# Substitutions in an antibody Fv modelled against a Rhodococcus DUF2188 domain-containing protein

Target, a DUF2188 domain-containing protein from Rhodococcus: MSRKAIHVVPSADGWAARRPNAQRSSGNASTQAEAMKIARRVLGNDGGGEMRIHRPNGQMRAADTIAPGNDPRKSKG

Starting Fv, numbered sequentially along each chain: VH: EVQLVESGGNLVQPGGSLRLSCEVSGFTVSSYAMSWVRQAPGQGLEWLSIIYPYGDTNYAESVKDRFTISRPDSKNTLYLQMNSLRAEDTGTYFCARGLSEYRNTMAVWGQGTTVTVSS VL: DIQMTQSPSSLSASVGDRVTITCQASQDIDDDLNWYQQKPGKAPKLLIYGASNLQTGVSSKFSGSGSGTHFTLTISSLQPEDIATYYCQQDNDRPWSFGGGTKVEIK

Structure prediction before any mutation:
Amino acid sequence: MSRKAIHVVPSADGWAARRPNAQRSSGNASTQAEAMKIARRVLGNDGGGEMRIHRPNGQMRAADTIAPGNDPRKSKG
Amino acid sequence: EVQLVESGGNLVQPGGSLRLSCEVSGFTVSSYAMSWVRQAPGQGLEWLSIIYPYGDTNYAESVKDRFTISRPDSKNTLYLQMNSLRAEDTGTYFCARGLSEYRNTMAVWGQGTTVTVSS
Amino acid sequence: DIQMTQSPSSLSASVGDRVTITCQASQDIDDDLNWYQQKPGKAPKLLIYGASNLQTGVSSKFSGSGSGTHFTLTISSLQPEDIATYYCQQDNDRPWSFGGGTKVEIK
Repeated sequence: MSRKAIHVVPSADGWAARRPNAQRSSGNASTQAEAMKIARRVLGNDGGGEMRIHRPNGQMRAADTIAPGNDPRKSKG
Repeated sequence: EVQLVESGGNLVQPGGSLRLSCEVSGFTVSSYAMSWVRQAPGQGLEWLSIIYPYGDTNYAESVKDRFTISRPDSKNTLYLQMNSLRAEDTGTYFCARGLSEYRNTMAVWGQGTTVTVSS
Repeated sequence: DIQMTQSPSSLSASVGDRVTITCQASQDIDDDLNWYQQKPGKAPKLLIYGASNLQTGVSSKFSGSGSGTHFTLTISSLQPEDIATYYCQQDNDRPWSFGGGTKVEIK
């Protein structure tokens, strides 16, 4: 089963959690940390997946594995 | 082939308005981050604005509230609406495309269009 | 805002010389530094992104190094077609900013 993903990317008002090719964000926040919390919640509620965190220039700096409804501390790489 | 062509540069009085266009070919304008950069005569480069593939925008403080970046999906063209122009807005204006869908580094540039703000 | 200080502001060198241009950031920008070449009357051309990555189609005579606050662009063997102004630019934090440029000439 392919992993689902959410990107944490720059937005006009700070940061956004966005699924690939989504017209609307899954949520916006003023800080990257808050956008990451949104991404974790959405992925956890949708069977888990990968949170992809970007620098302001778009370079991906990290990817975290999110378990379904669980603590995302486990690293998958 | 990827190509960006700016137009709309002109002579305008202080307080006036101009709309610059950047017609693109070889790619879809909404698939990449797009930026405007200007260069005053004999001087360096100044980043002005970006529009991301997902539609969000950002501006340099010097042009915030006076300039608006846009890219109507039906035209495959990037625009810069410039209002309340000042003498210091004089320069050559370039549009630039990001390196890839996610990497916004300004990789492909147009030839520029010249704006002169003078009474 | 992040200030980029470039040195020297100009230089003159002989054909075949190795040329080094430096760029200093006012704060740690990791490796989020790009190098551009601009020939007179032309648009900038991306040479190096992310401090050391050579852009597709750019000659390997160009190389970049550095991280944190100190960065260099090296031209291994200067040729007449390399006469240009070179700019560093950071994209670590908005607003993006450019260095003041280095004008390179052949003596």

All structures here are predicted, and every binding outcome is derived from their interfaces by computation, not by measurement.

1. The first candidate carries VH R103H in CDR-H3, where the arginine packs against target N57 and Q59. Computed binding goes up sharply, and this becomes the best design so far. Histidine keeps the Q59 contact, while VH N58 gains a hydrogen bond to the target A12 backbone and VL D32 stops packing on target R55. A compact, mostly neutral ring may suit a surface near R55 better than a long cation does.

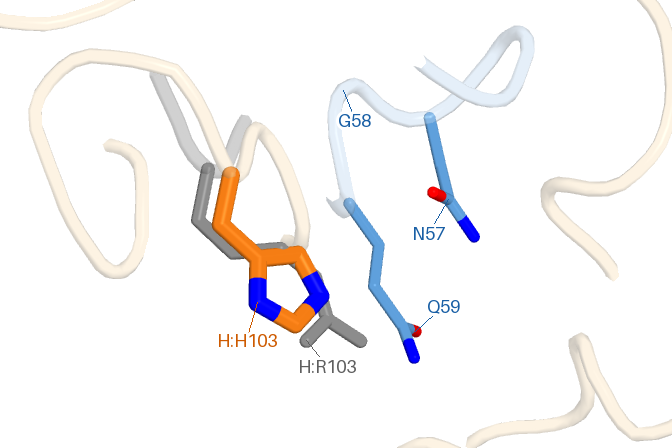
VH R103H beside target N57, G58 and Q59, with the old side chain gray, the new one orange and the target's residues blue. Only one of the repeated predictions is pictured each time, with dashes for its possible hydrogen bonds; only those that persist from model to model count as bonds in the text.

2. VH Y54W replaces a CDR-H2 tyrosine that lies against target V9 and R18 and hydrogen-bonds to the P10 backbone. The substitution is predicted to be neutral and is not retained. Tryptophan reproduces these contacts, and VH D56 adds packing on target A12. Like tyrosine, it offers an aromatic face and a hydrogen-bond donor, which probably explains the equivalence.

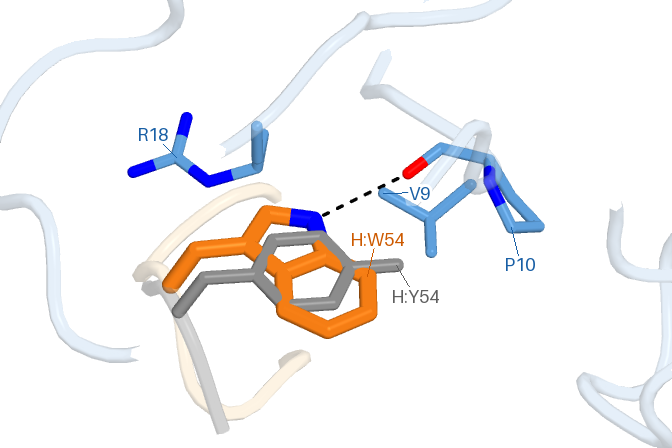
VH Y54W with target V9, P10 and R18.

3. VL R94W alters a CDR-L3 arginine that hydrogen-bonds to the backbone of target S11. The result is a large predicted loss, and arginine stays. The tryptophan cannot be placed with confidence, so its contacts are unknown. A rigid, bulky ring may be unable to follow the flexible arginine's path to the target loop.

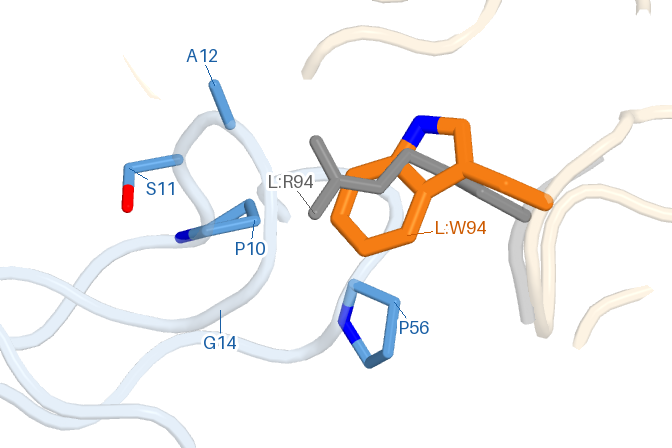
VL R94W near target P10, S11, A12, G14 and P56.

4. VH N104T changes a CDR-H3 asparagine that packs on target N57 and hydrogen-bonds to its backbone, partly through its own main chain. This candidate is superior by the score and replaces the best design so far. Threonine preserves these interactions, and neighbouring VH H103 now also packs on N57. The short, branched side chain may steady the loop while remaining polar.

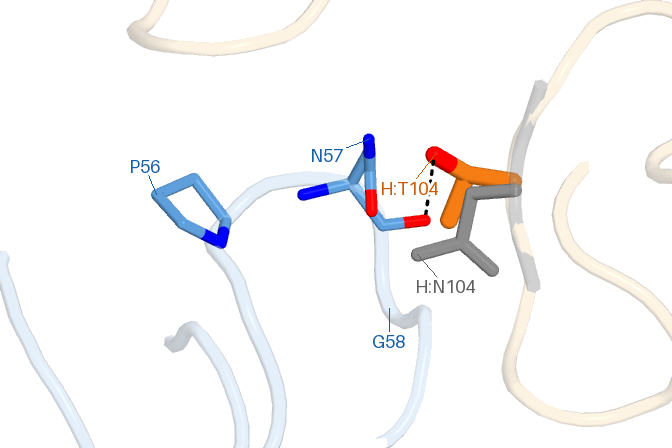
VH N104T alongside target P56, N57 and G58.

5. VH H103T is combined with VL D32Q. The histidine contacts target N57 and Q59, and the CDR-L1 aspartate forms a salt bridge with target R55 and a hydrogen bond with N57. Computed binding goes down steeply, so both are discarded. VH T103 keeps only Q59, while VL Q32 gives up the salt bridge, rests on R55 and target P56, and bonds to the N57 backbone. VL D91 also loses a backbone hydrogen bond with N57, and VL W96 leaves P56. The fit around this target loop seems disturbed, though neither substitution can be singled out.

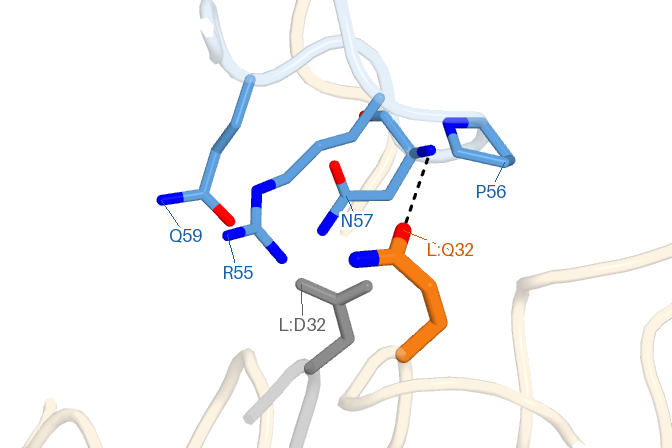
VL D32Q with target R55, P56, N57 and Q59.

6. The next candidate is VH Y102Q/VL D30E. The CDR-H3 tyrosine covers target H7, V9 and H54, whereas the CDR-L1 aspartate only grazes target R55. The pair is expected to hurt considerably and is dropped. Glutamine makes only glancing contact with target H54 and N57 through Q59. VL E30 forms a salt bridge with target R61, and new hydrogen bonds link VH Y52 to the target P56 backbone and VL D32 to Q59. These polar gains may fail to offset the lost aromatic packing, although the substitutions are not separated here.

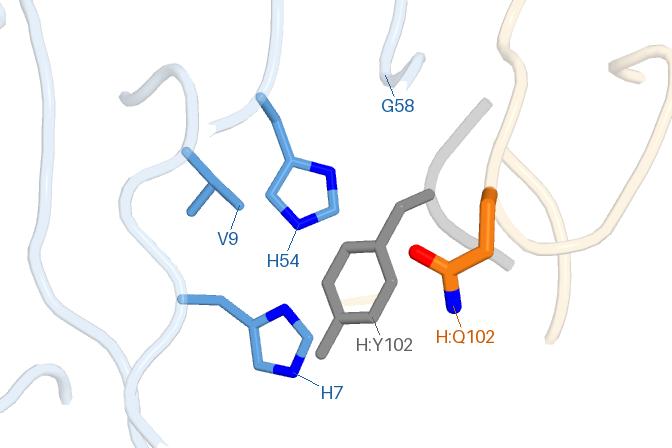
VH Y102Q among target H7, V9, H54 and G58.

7. VH P53H/VL D93N replaces a CDR-H2 proline with no persistent target contact and a CDR-L3 aspartate that just brushes target P56. A predicted gain follows, and both substitutions enter the best design so far. VH H53 likewise has no stable contact, and VL N93 remains at the fringe of P56. The contacts do not explain the gain, and either substitution could be responsible.

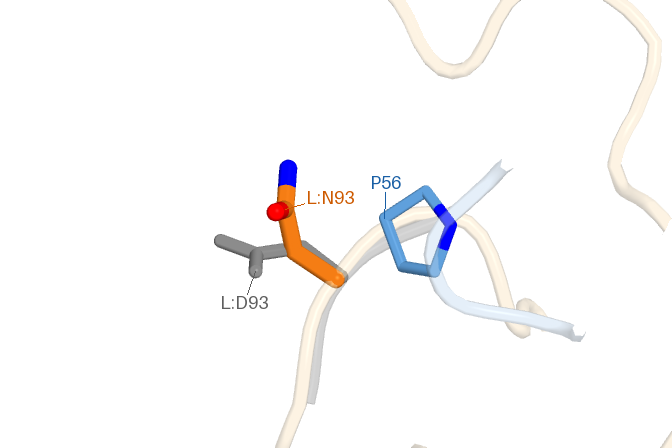
VL D93N near target P56.

8. VL D32L removes the aspartate that pairs with target R55 and hydrogen-bonds to target N57. Computed binding is essentially unchanged, and the aspartate is kept. Leucine packs along target R55, P56 and N57, VL D30 takes up a salt bridge with R55, and VH H103 trades packing on N57 for a hydrogen bond. Meanwhile, VL D91 loses its hydrogen bond to N57 and VL W96 its contact with P56. Gains and losses appear to balance, suggesting that the salt bridge at VL 32 is replaceable.

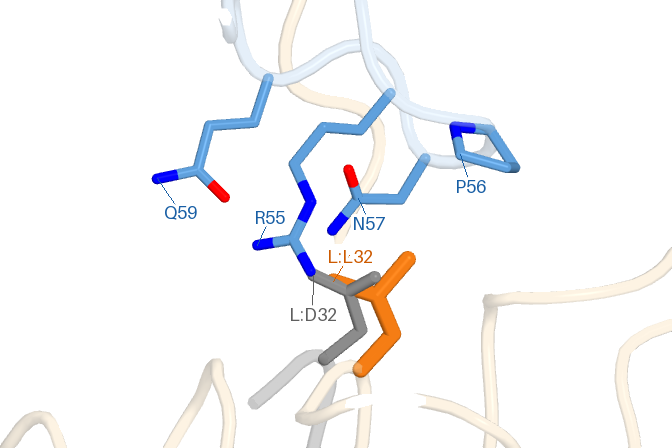
VL D32L against target R55, P56, N57 and Q59.

9. In VH N58I/VL D91L, the CDR-H2 asparagine being replaced bonds to the target A12 backbone, and the CDR-L3 aspartate both packs on and hydrogen-bonds to target N57. This candidate is inferior by the score and is set aside. Both aliphatic side chains pack on the same partners but cannot hydrogen-bond. VL D32 gains packing on N57, while VL W96 loses both N57 and target P56. Leaving polar target groups unpaired is a plausible cost, but each site's share is unknown.

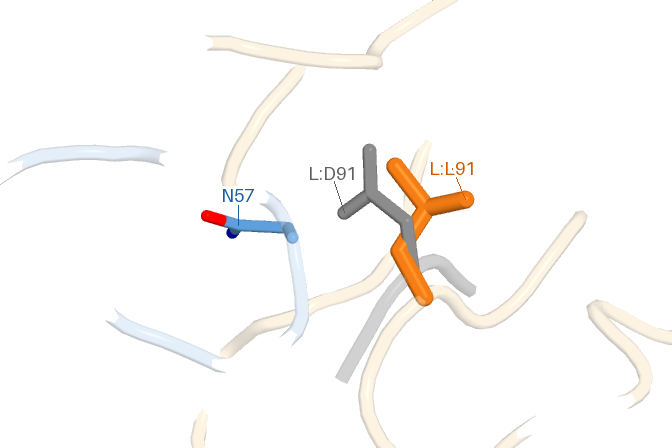
VL D91L beside target N57.

10. VH Y54F/N58S changes the tyrosine that packs on target V9, P10 and R18 and bonds to the P10 backbone, together with the asparagine bonded to the target A12 backbone. The combination is predicted to be strongly deleterious and is not adopted. Phenylalanine keeps V9 and R18 but loses P10, and serine makes no lasting contact. CDR-H2 probably suffers from releasing the target backbone at both places.

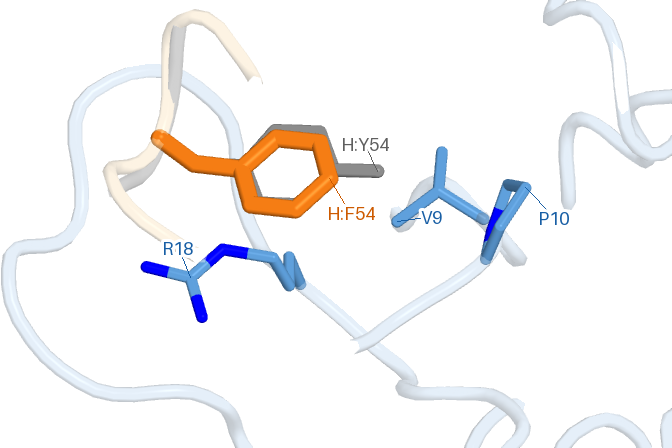
VH Y54F with target V9, P10 and R18.

11. VL D31N neutralizes a CDR-L1 aspartate that forms a salt bridge with target R55. There is no clear predicted change, and the best design so far stands. Asparagine hydrogen-bonds to R55, VL D30 supplies a salt bridge instead, and VH H103 slips off target N57. As with VL D32L, the cluster of aspartates seems able to cover for one missing charge.

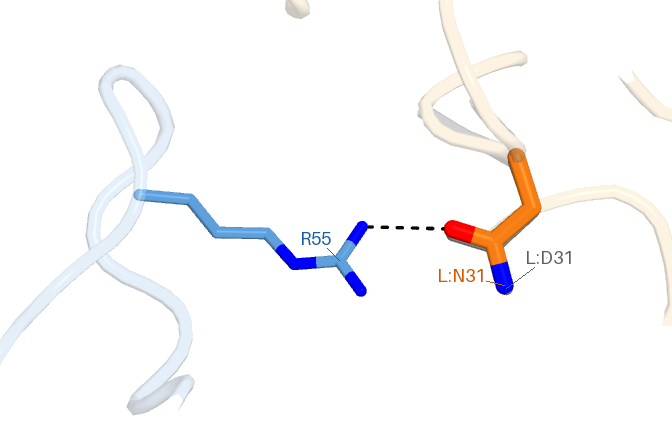
VL D31N next to target R55.

12. VH H103F/T104L replaces the histidine lying on target N57 and Q59 and the threonine that packs on N57 and bonds to its backbone. Computed binding goes down, and neither substitution is carried forward. Phenylalanine keeps the histidine's contacts. Leucine retains the main-chain hydrogen bond and packs on N57 and target G58, but loses the other bond to the N57 backbone. VL R94 gains a hydrogen bond to the target G14 backbone. This polar turn may prefer polar partners, though the loss cannot be assigned to one position.

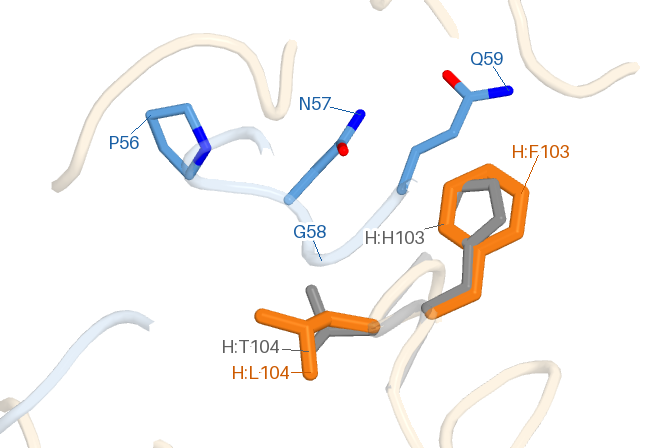
VH H103F/T104L alongside target P56, N57, G58 and Q59.

13. VH Y54F alone removes the hydroxyl from the tyrosine that contacts target V9, P10 and R18. It is expected to hurt, so tyrosine remains. The ring still packs on V9 and R18, but both the packing on P10 and the hydrogen bond to its backbone disappear. Because tryptophan keeps that bond and is tolerated, the donor appears to matter. The larger predicted loss in candidate 10 suggests that VH N58S adds a cost there.

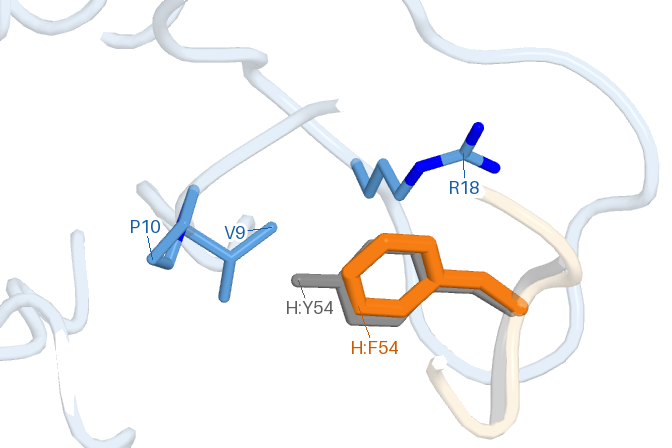
VH Y54F beside target V9, P10 and R18.

14. VH Y102S shortens the side chain that spans target H7, V9 and H54. The outcome is a predicted loss, and the substitution is rejected. Like glutamine in candidate 6, serine only skims H54 and target N57 through Q59. VH Y52 again bonds to the target P56 backbone, and VH H103 loses its packing on N57. Both replacements leave H7 and V9 without this contact, which points to a need for a broad ring over these strand residues.

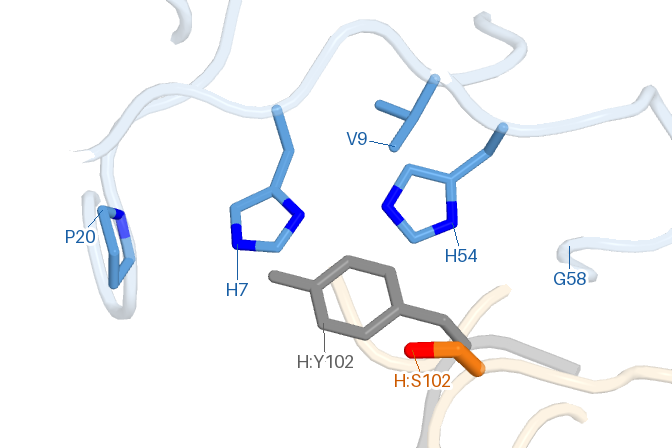
VH Y102S with target H7, V9, P20, H54 and G58.

15. VH Y54K puts lysine in place of the tyrosine that rests on target V9, P10 and R18 and bonds to the P10 backbone. By the score it is markedly inferior, and it is not kept. Lysine packs only on R18 and bonds to the target A22 backbone instead, while VH D56 gains packing on target A12. Losing the ring as well as the P10 bond, with a positive charge now beside R18, probably explains why it fares worse than phenylalanine.

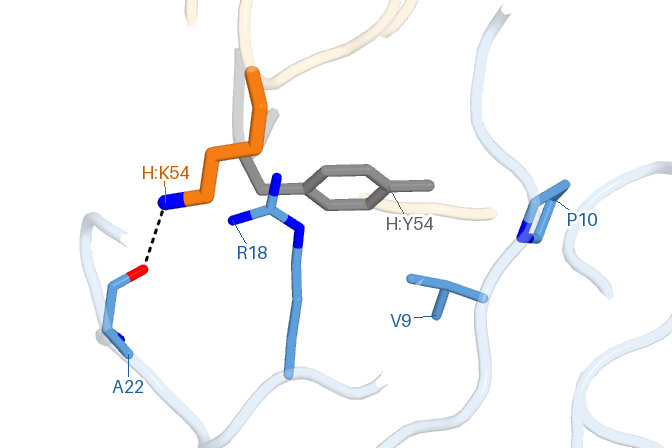
VH Y54K near target V9, P10, R18 and A22.

16. VH T57A trims a CDR-H2 threonine that lies at the very edge of target A12. Computed binding holds about level, and threonine is retained. Alanine makes the same marginal contact, so this side chain seems to contribute little to the interface.

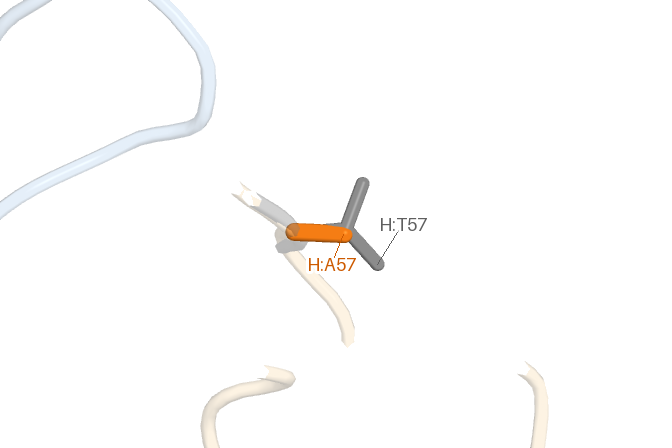
VH T57A, with no target residue close enough to be drawn.

The best design overall is candidate 7, which carries VH P53H/R103H/N104T and VL D93N. Its interface is modelled with confidence, and its predicted binding is far better than that of the starting Fv.

Final sequence: VH: EVQLVESGGNLVQPGGSLRLSCEVSGFTVSSYAMSWVRQAPGQGLEWLSIIYHYGDTNYAESVKDRFTISRPDSKNTLYLQMNSLRAEDTGTYFCARGLSEYHTTMAVWGQGTTVTVSS VL: DIQMTQSPSSLSASVGDRVTITCQASQDIDDDLNWYQQKPGKAPKLLIYGASNLQTGVSSKFSGSGSGTHFTLTISSLQPEDIATYYCQQDNNRPWSFGGGTKVEIK

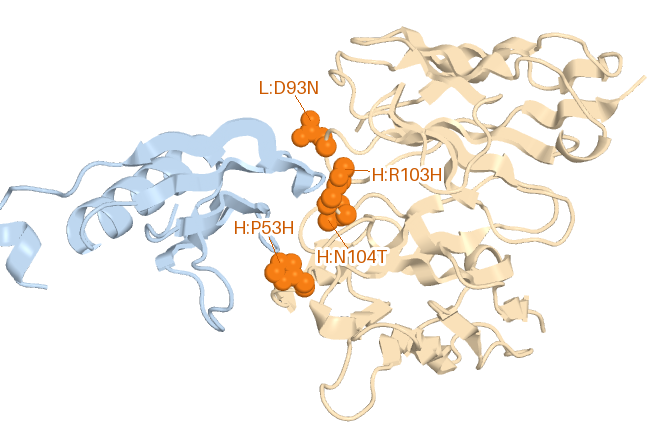
The whole final complex, with the target pale blue, the binder pale orange and the side chains that differ from the start as orange spheres.

On the target's strands, the predictions favor aromatic side chains. These are tyrosine at VH 102 over target H7, V9 and H54, and a ring with a hydrogen-bond donor, tyrosine or tryptophan, at VH 54 against target V9, P10 and R18. Along the adjoining loop they favor polar partners for the target backbone, with VL R94 at S11 and VH N58 at A12. VH D56, which bonds to A12 and pairs with R18, and VH Y52, which packs on P10, also sit in the interface but are not varied.

Around target N57, the favored arrangement is compact and polar, with histidine at VH 103 and threonine at VH 104. VL D91 hydrogen-bonds to N57, although it is changed only as part of a pair, and the unvaried VL W96 packs on target P56 and N57. Target R55 is met by the CDR-L1 aspartates, where either VL D31N or VL D32L is tolerated in the models, apparently because VL D30 steps in.

The predictions argue against phenylalanine or lysine at VH 54, loss of the ring at VH 102, a return to arginine at VH 103, tryptophan at VL 94, and paired hydrophobic substitutions that remove hydrogen bonds to the target's loops.